The target is a PBS lyase from Methanoculleus, possibly a single domain of it.

Target sequence: MPTIDEIDTMRDARDVDGLIRALADPDEFVRSQAALSLGTLADPRAEEPLARVKSEDPSASVREAAATAHRWVVGRLREIEATR

Starting antibody Fv, with heavy (H:) and light (L:) chains each numbered sequentially: VH: DVQLQESGPSLVKPSQTLSLTCSVTGDSVSRDDWSWIRKFPGNRLEYMGYVDRDGDTSYNPSLKSRISITRDTSKNQYYLDLNSVTTEDTATYYCANWNLQYWGQGTLVTVSA VL: DIVLTQSPATLSVTPGNSVSLSCRASQSVDQFLHWYQQKSHESPRLLIKFVSESASGIPSRFSGSGSGTDFTLSINSVETEDFGMYFCQQSMKEPSTFGGGTKLEIK

Modelled complex:
């Protein structure tokens, strides 16, 4: 399971699949940081995982981070569609 | 392109409700989140709140008892209602999309007796 | 609320010189820090999102840097069209908040 530093490395390398896996980490701070990192990258693959975490995660702070991240991912998807 | 335009009264009396309309073109109001922001004299910006794509709202706690943001998807518009205004609510009001990339031109609302 | 403190309040510069504008957050906002320009009688214009990502159509002389709590907007070779107000904004925690602004004016 990744540390916080490894989450930052995944974000910088744009490792979306690694960050999605980190949404299941037992440590709520790892899950929260992974969610925020996915929001920064705004890759469409993160939409469904973030929606699930936003509603289902036992930690209120993780749900809040996932909600923030999810808004950015969804907004980015709509920007991509609007330019087609 | 997405365009937003505010409309409504420029003068409101204290204790009344300030009501503004944002007309959106180039996108559907139902597909995005839509915001209200205001700029006070002296250049202070305040994020007031938004209505999301599901119709749910989020409001700045400083305004929570007084603010309502609603939408009419058939008219492609969304609205600001601010109750019980005082002279401290005098500001330029902006509508904007979710990430504040597209802004309306702004409308000055003065609250004065 | 997360407080964003911008400095300096006013920055006088001769066109052609470079400047840096500071934004400091009262707690970490991670990468959710954005920059806006507002000229007189205009609406705010998004310049930089997520600390360093240029918005569409923004000249390359604008760049952003920083992380966590300390952020900088840099303008290389300021042009006369760049004078106006600059605001930072955080979007990590609700309510979203803005800095108090930096006025960029001609020296």
């Amino acid at each position: 399971m990744p540390t916080i530093d490894e989450i930052d490395t995944m974000r910088d390398a744009r490792d979306v699949d690694g960050l999605i896996r980190a949404l299941a980490d037992p440590d709520e701070f790892v899950r929260s940081q992974a969610a925020l990192s996915l929001g920064t990258l705004a890759d469409p693959r993160a939409e469904e995982p973030l929606a699930r975490v936003k509603s289902e995660d036992p930690s209120a702070s993780v749900r809040e981070a996932a909600a923030t991240a999810h808004r950015w991912v969804v907004g980015r998807l709509r920007e991509i569609e609007a330019t087609r | 392109d997405v365009q937003l335009q505010e409309s409504g009264p420029s003068l409101v009396k204290p204790s009344q409700t300030l009501s503004l309309t944002c007309s959106v073109t180039g996108d559907s109001v139902s597909r995005d989140d839509w915001s209200w922001i205001r700029k006070f004299p002296g250049n202070r910006l305040e994020y007031m709140g938004y209505v999301d794509r599901d119709g749910d709202t989020s409001y700045n706690p400083s305004l929570k008892s007084r603010i309502s943001i609603t939408r009419d998807t058939s008219k492609n518009q969304y609205y600001l209602d601010l109750n019980s205004v005082t002279t401290e609510d005098t500001a330029t009001y902006y509508c904007a999309n979710w990430n504040l990339q597209y802004w309306g031109q702004g409308t000055l609302v003065t609250v004065s007796a | 609320d997360i407080v964003l403190t911008q400095s300096p309040a006013t920055l006088s510069v001769t066109p052609g010189n470079s400047v840096s504008l500071s934004c400091r957050a009262s707690q970490s906002v991670d990468q959710f820090l954005h920059w806006y320009q507002q000229k007189s009688h205009e609406s705010p214009r998004l310049l930089i999102k997520f600390v360093s990502e240029s918005a569409s159509g923004i000249p390359s002389r604008f760049s952003g840097s920083g992380s966590g709590t300390d952020f900088t907007l840099s303008i290389n070779s300021v042009e006369t069209e760049d004078f106006g107000m600059y605001f930072c904004q955080q979007s990590m925690k609700e309510p979203s908040t803005f800095g108090g602004g930096t006025k960029l004016e001609i020296k």

All structures here are computed, and each outcome comes from comparing predicted interfaces rather than from measurement.

## Variant 1: H:D33I

H:Asp33, in CDR-H1, forms a salt bridge with Arg71 (target residues carry no prefix). With isoleucine there, predicted affinity falls, and the starting design remains the parent sequence. H:Ile33 lies against Arg71 but cannot pair with its charge, a loss that new polar contacts elsewhere apparently do not repay.

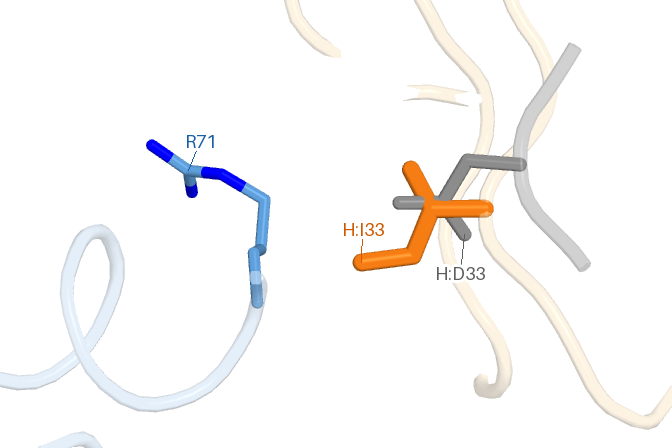
H:D33I beside Arg71, with the old side chain in gray, the new one in orange and the target in blue. In every panel, a dashed line is a polar contact in that particular model; the discussion ignores those that don't recur across predictions.

## Variant 2: H:Y50H/H:R53K

In CDR-H2, H:Tyr50 rests against Arg71, while H:Arg53 contacts Val74 near the like-charged Arg78. The pair of edits is predicted to be harmless but brings no gain and is not kept. Histidine preserves the Arg71 contact and lysine only grazes Val74 and Arg78, suggesting some tolerance at both positions.

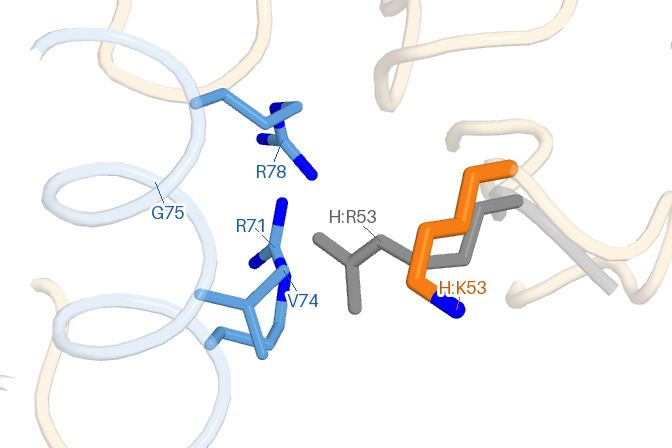
H:R53K with target Arg71, Val74, Gly75 and Arg78.

## Variant 3: L:D30W/L:F50Y

L:Asp30, in CDR-L1, hydrogen-bonds to Gln33, and L:Phe50, in CDR-L2, lies against Thr40 and Trp72. This variant greatly underperforms in silico and is dropped. It cannot be placed reliably on the target, so contacts offer no explanation. Both edits add bulk, and either could be responsible.

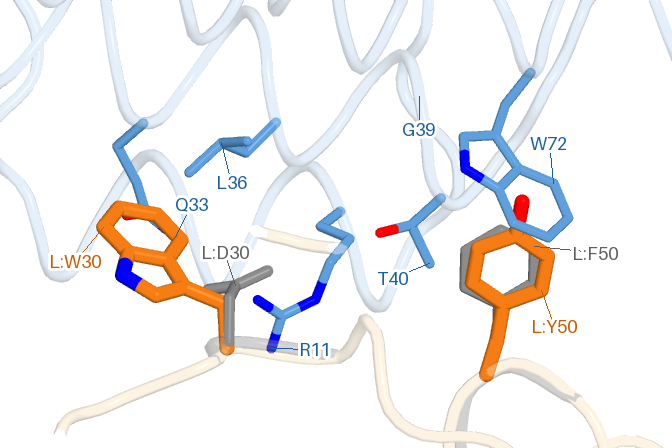
L:D30W/L:F50Y laid onto the pose of the parent sequence, near target Gln33, Thr40 and Trp72.

## Variant 4: L:F32Q

The ring of L:Phe32, in CDR-L1, sits among Leu36, Gly39, Thr68 and Trp72. The glutamine variant is predicted to bind far more weakly, and the parent sequence stands. No dependable binding mode emerges. A flexible, polar side chain is plausibly a poor substitute for a ring on this largely nonpolar patch.

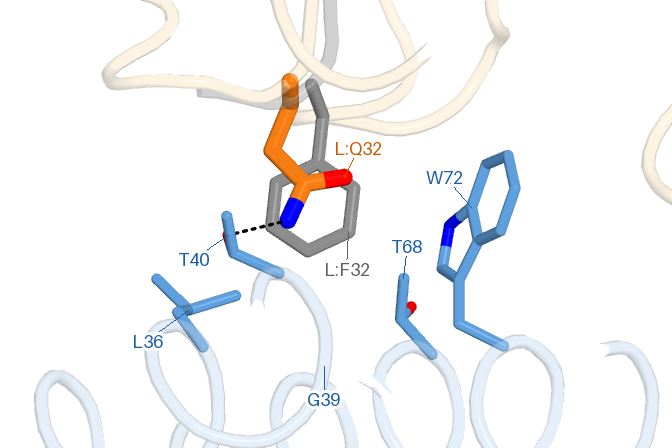
L:F32Q with target Leu36, Gly39, Thr40, Thr68 and Trp72.

## Variant 5: H:R31L

H:Arg31, in CDR-H1, hydrogen-bonds to Arg78 through its backbone. Leucine leaves predicted affinity essentially unchanged and is not adopted. The bond survives, as it needs no particular side chain, and the added contact between leucine and Arg78 seems to contribute little.

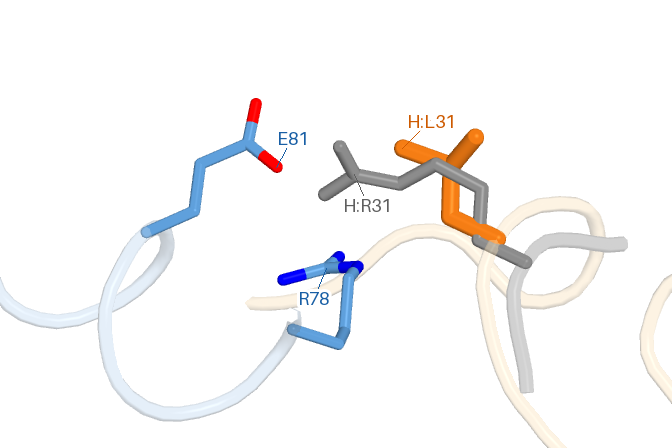
H:R31L with target Arg78 and Glu81.

## Variant 6: L:F32I/L:K49M

These edits replace L:Phe32, which touches Leu36, Gly39, Thr68 and Trp72, and the framework residue L:Lys49, which has no consistent target contact. Together they are expected to hurt severely, and neither is kept. The modelled placement is again uncertain. Loss of the ring, shared with variant 4, is a likely cause, although the methionine may contribute.

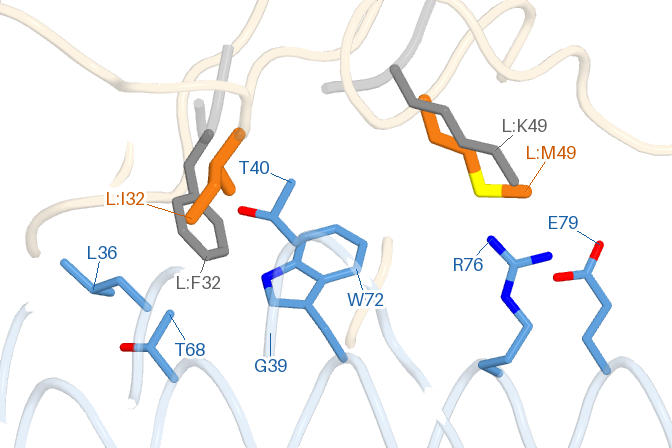
L:F32I/L:K49M with target Leu36, Thr68, Trp72, Arg76 and Glu79.

## Variant 7: L:D30Q/L:S91D

L:Asp30 hydrogen-bonds to Gln33, while L:Ser91, in CDR-L3, only brushes Thr68 and Trp72. The variant outperforms the parent sequence in silico, and both edits are carried forward. L:Gln30 retains the Gln33 bond, and L:Asp91 now lies against Trp72 and hydrogen-bonds to it, presumably at the indole NH.

That bond is an attractive explanation, but neither edit is tested alone and the wider interface shifts. H:Arg31 gains a salt bridge with Glu81, for example, while H:Asp33 loses its bridge with Arg71.

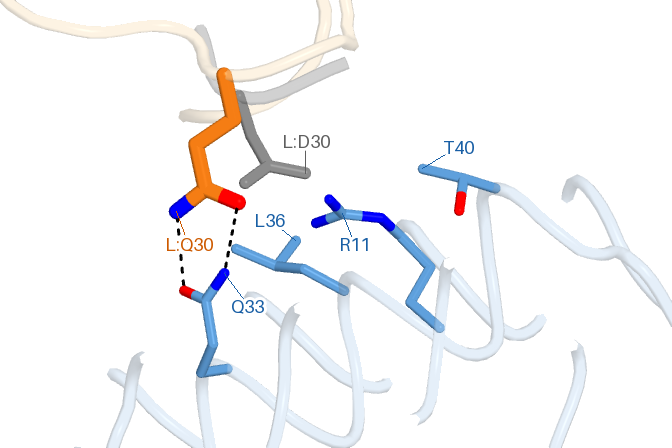
L:D30Q with target Arg11, Gln33, Leu36 and Thr40.

## Variant 8: L:Q30H/L:D91I

L:Gln30 and L:Asp91 hydrogen-bond to Gln33 and Trp72, respectively. Predicted affinity falls sharply on replacing them, so both stay. Histidine makes only glancing contact with Gln33 and Leu36, and isoleucine touches Trp72 without bonding to it. Losing these hydrogen bonds probably matters, though their shares cannot be separated.

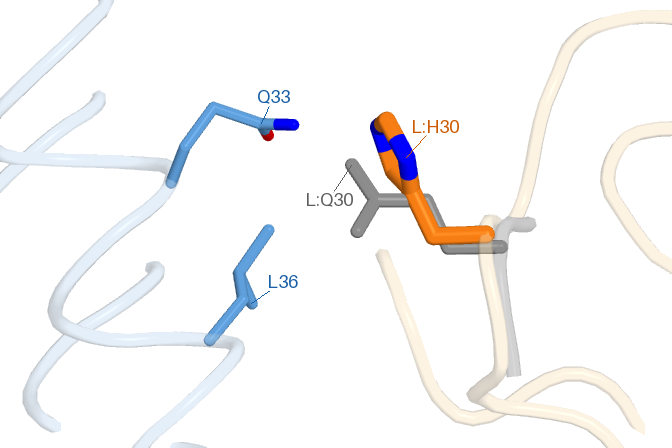
L:Q30H with target Gln33 and Leu36.

## Variant 9: L:F32Y

In the current parent sequence, L:Phe32 contacts Leu36, Thr40 and Thr68. The tyrosine variant is predicted to bind more tightly and becomes the parent sequence. L:Tyr32 keeps those contacts, reaches Trp72 and hydrogen-bonds to the backbone of Leu36. The salt bridge from H:Asp33 to Arg71 also returns, as does a backbone hydrogen bond from L:Met92 to Thr68. Unlike glutamine or isoleucine, tyrosine preserves the aromatic ring, and its hydroxyl likely anchors that ring against the target helix.

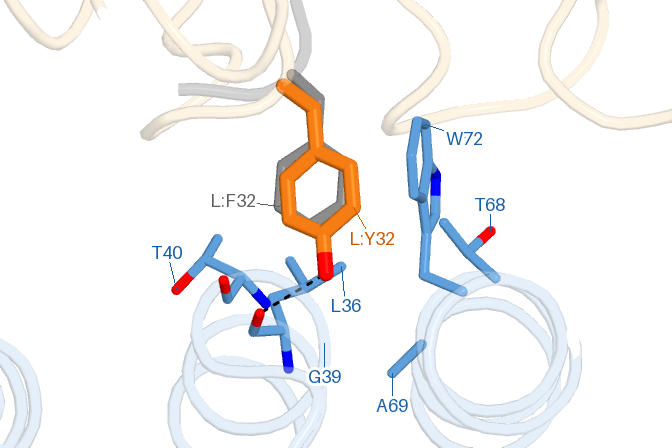
L:F32Y with target Leu36, Thr40, Thr68 and Trp72.

## Variant 10: H:D32N/L:F50T

H:Asp32, in CDR-H1, forms a salt bridge with Arg78, and L:Phe50 touches Thr40 and Trp72. In silico the variant is about level with the parent sequence, which is retained. Asparagine scarcely reaches Arg78, and threonine contacts only Trp72. These losses may be cheap, or they may be offset as H:Trp98 meets Arg76 and H:Asn99 bonds to Glu79.

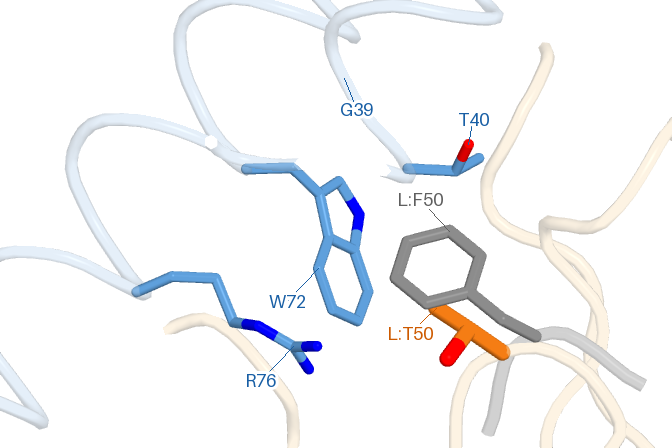
L:F50T with target Gly39, Thr40, Trp72 and Arg76.

## Variant 11: H:N99Q/L:D91R

H:Asn99, in CDR-H3, and L:Asp91 both adjoin Trp72, the aspartate through a hydrogen bond as well. The combination is predicted to be harmful and is discarded. Glutamine adds a bond to the Gly75 backbone, whereas arginine remains against Trp72 but loses the hydrogen bond. As in variant 8, this points to a need for an acceptor at L:91, without isolating it.

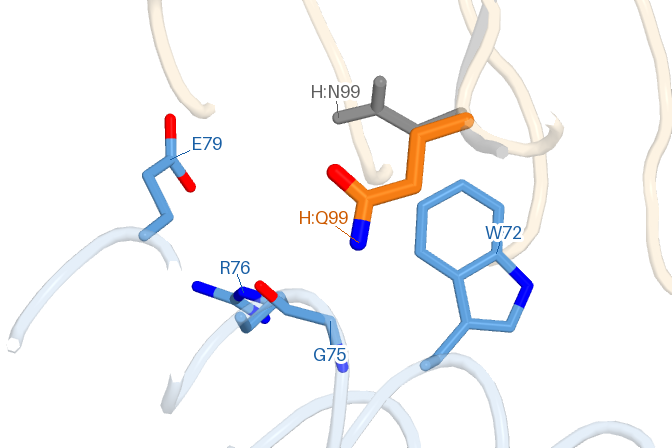
H:N99Q with target Trp72, Gly75, Arg76 and Glu79.

## Variant 12: L:Y32F/L:K93D

L:Tyr32 bonds to the Leu36 backbone and contacts Thr40, Thr68 and Trp72, while L:Lys93, in CDR-L3, just skims Glu64. Much weaker binding is predicted, and the parent sequence is unchanged. Phenylalanine gives up the hydrogen bond and the Trp72 contact, which likely undoes the gain of variant 9. L:Asp93 puts a like charge near Glu64 and may add to the cost, although that contact stays marginal.

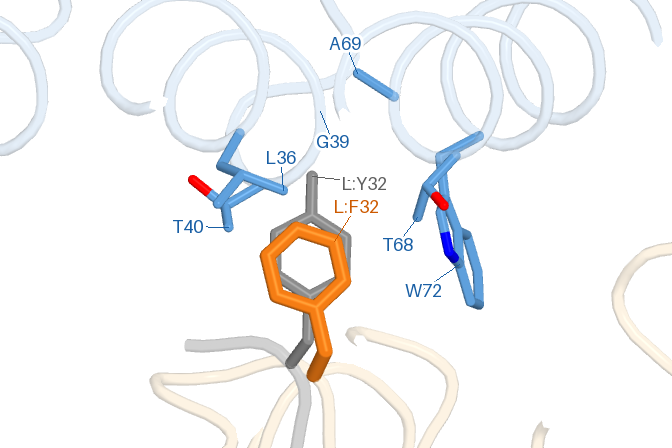
L:Y32F with target Leu36, Thr40, Thr68 and Trp72.

## Variant 13: H:D27N/L:K93I

H:Asp27, in CDR-H1, forms a salt bridge with Arg78, and L:Lys93 lightly touches Glu64. The variant underperforms in silico and is set aside. Neither new residue holds a steady contact with the target. Removing a negative charge beside Arg78 is a plausible cause, but loss of the lysine, shared with variant 12, could also matter.

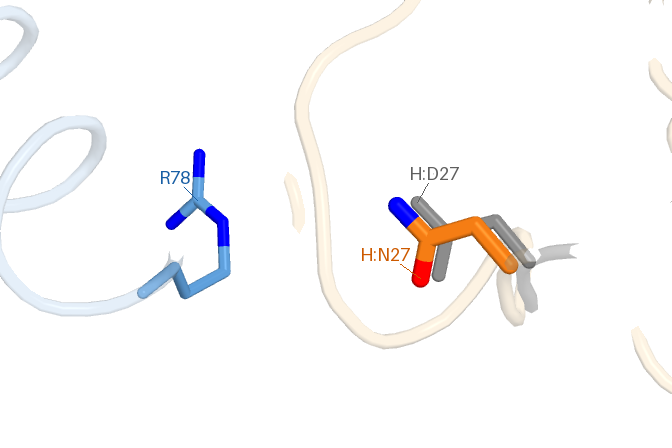
H:D27N with target Arg78.

## Variant 14: L:F50Y

L:Phe50, against Thr40 and Trp72, here gains only a hydroxyl. Predicted affinity falls steeply, and the edit is not kept. Tyrosine maintains both contacts and even adds a hydrogen bond to the Gly39 backbone, so the contacts do not explain the result. The site may have little room for a longer side chain, which would also fit variant 3 and the tolerance of threonine in variant 10.

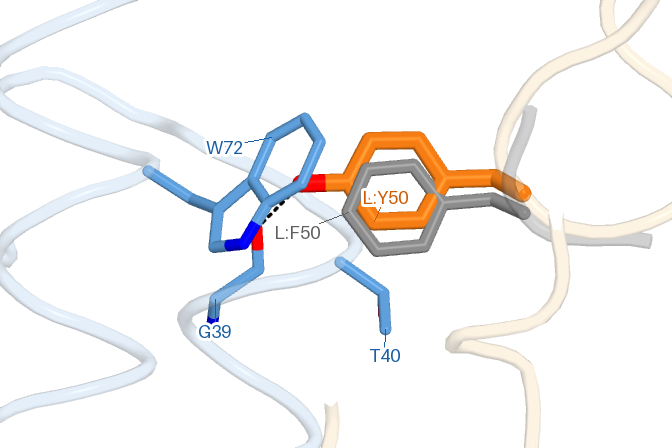
L:F50Y with target Gly39, Thr40 and Trp72.

## Variant 15: L:Q31F/L:Y32F

L:Gln31 contacts Arg11 and Thr40, next to L:Tyr32 with its bond to the Leu36 backbone. The edits are expected to hurt and are not carried forward. L:Phe31 keeps only Arg11, and L:Phe32 again lacks the hydrogen bond and the Trp72 contact. The missing hydroxyl could account for the decline, leaving the effect of L:Q31F unclear.

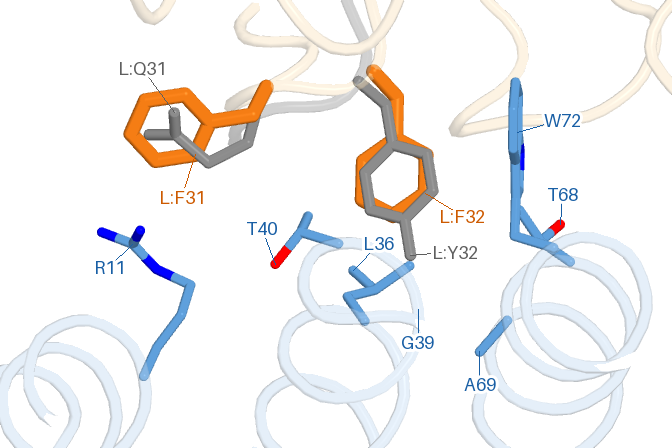
L:Q31F/L:Y32F with target Arg11, Leu36, Thr40, Thr68 and Trp72.

## Variant 16: H:R31E/L:F50L

H:Arg31 bonds to Arg78 through its backbone while holding a like charge close to it, and L:Phe50 lies against Thr40 and Trp72. Predicted affinity rises, and both edits are kept. H:Glu31 preserves the backbone bond and adds a salt bridge with Arg78, L:Leu50 keeps both contacts, and H:Trp98 gains Arg76. Turning repulsion into attraction is a likely reason, consistent with uncharged leucine giving no gain in variant 5, but L:F50L may share the credit.

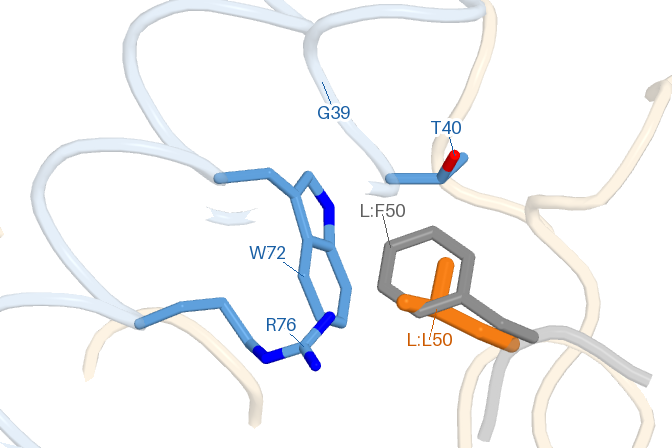
L:F50L with target Gly39, Thr40, Trp72 and Arg76.

## Final design

Variant 16 is the best design overall. It carries H:R31E/L:D30Q/L:F32Y/L:F50L/L:S91D, has a confidently modelled interface and is predicted to bind far more tightly than the starting design.

Final sequence: VH: DVQLQESGPSLVKPSQTLSLTCSVTGDSVSEDDWSWIRKFPGNRLEYMGYVDRDGDTSYNPSLKSRISITRDTSKNQYYLDLNSVTTEDTATYYCANWNLQYWGQGTLVTVSA VL: DIVLTQSPATLSVTPGNSVSLSCRASQSVQQYLHWYQQKSHESPRLLIKLVSESASGIPSRFSGSGSGTDFTLSINSVETEDFGMYFCQQDMKEPSTFGGGTKLEIK

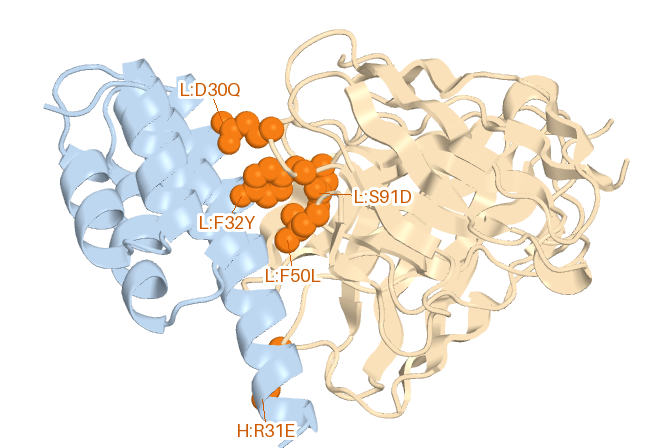
The final complex, with the target in pale blue, the binder in pale orange and side chains that differ from the start as orange spheres.

## What the predictions favor

On this helical surface, the predictions favor a binder that surrounds Trp72, here with H:Trp98, H:Asn99, L:Tyr32, L:His34, L:Lys49, L:Leu50 and L:Asp91. The clearest preference is for tyrosine at L:32, whose ring covers the patch around Leu36 and Thr68 while its hydroxyl bonds to the target backbone. Paired edits support a small hydrogen-bond acceptor at L:91, glutamine at L:30 facing Gln33, and leucine at L:50.

The target's arginines are best met by acidic side chains: H:Asp27, H:Glu31 and H:Asp32 around Arg78, and H:Asp33 at Arg71. Of these, H:Asp32 appears the most replaceable.

The predictions argue against removing the ring or hydroxyl at L:32, placing isoleucine at H:33 and, less certainly, replacing L:Asp91, H:Asp27 or L:Lys93. They also strongly disfavor tyrosine at L:50, so the same added hydroxyl that is expected to help at one site can hurt at another, even when it forms a hydrogen bond at both.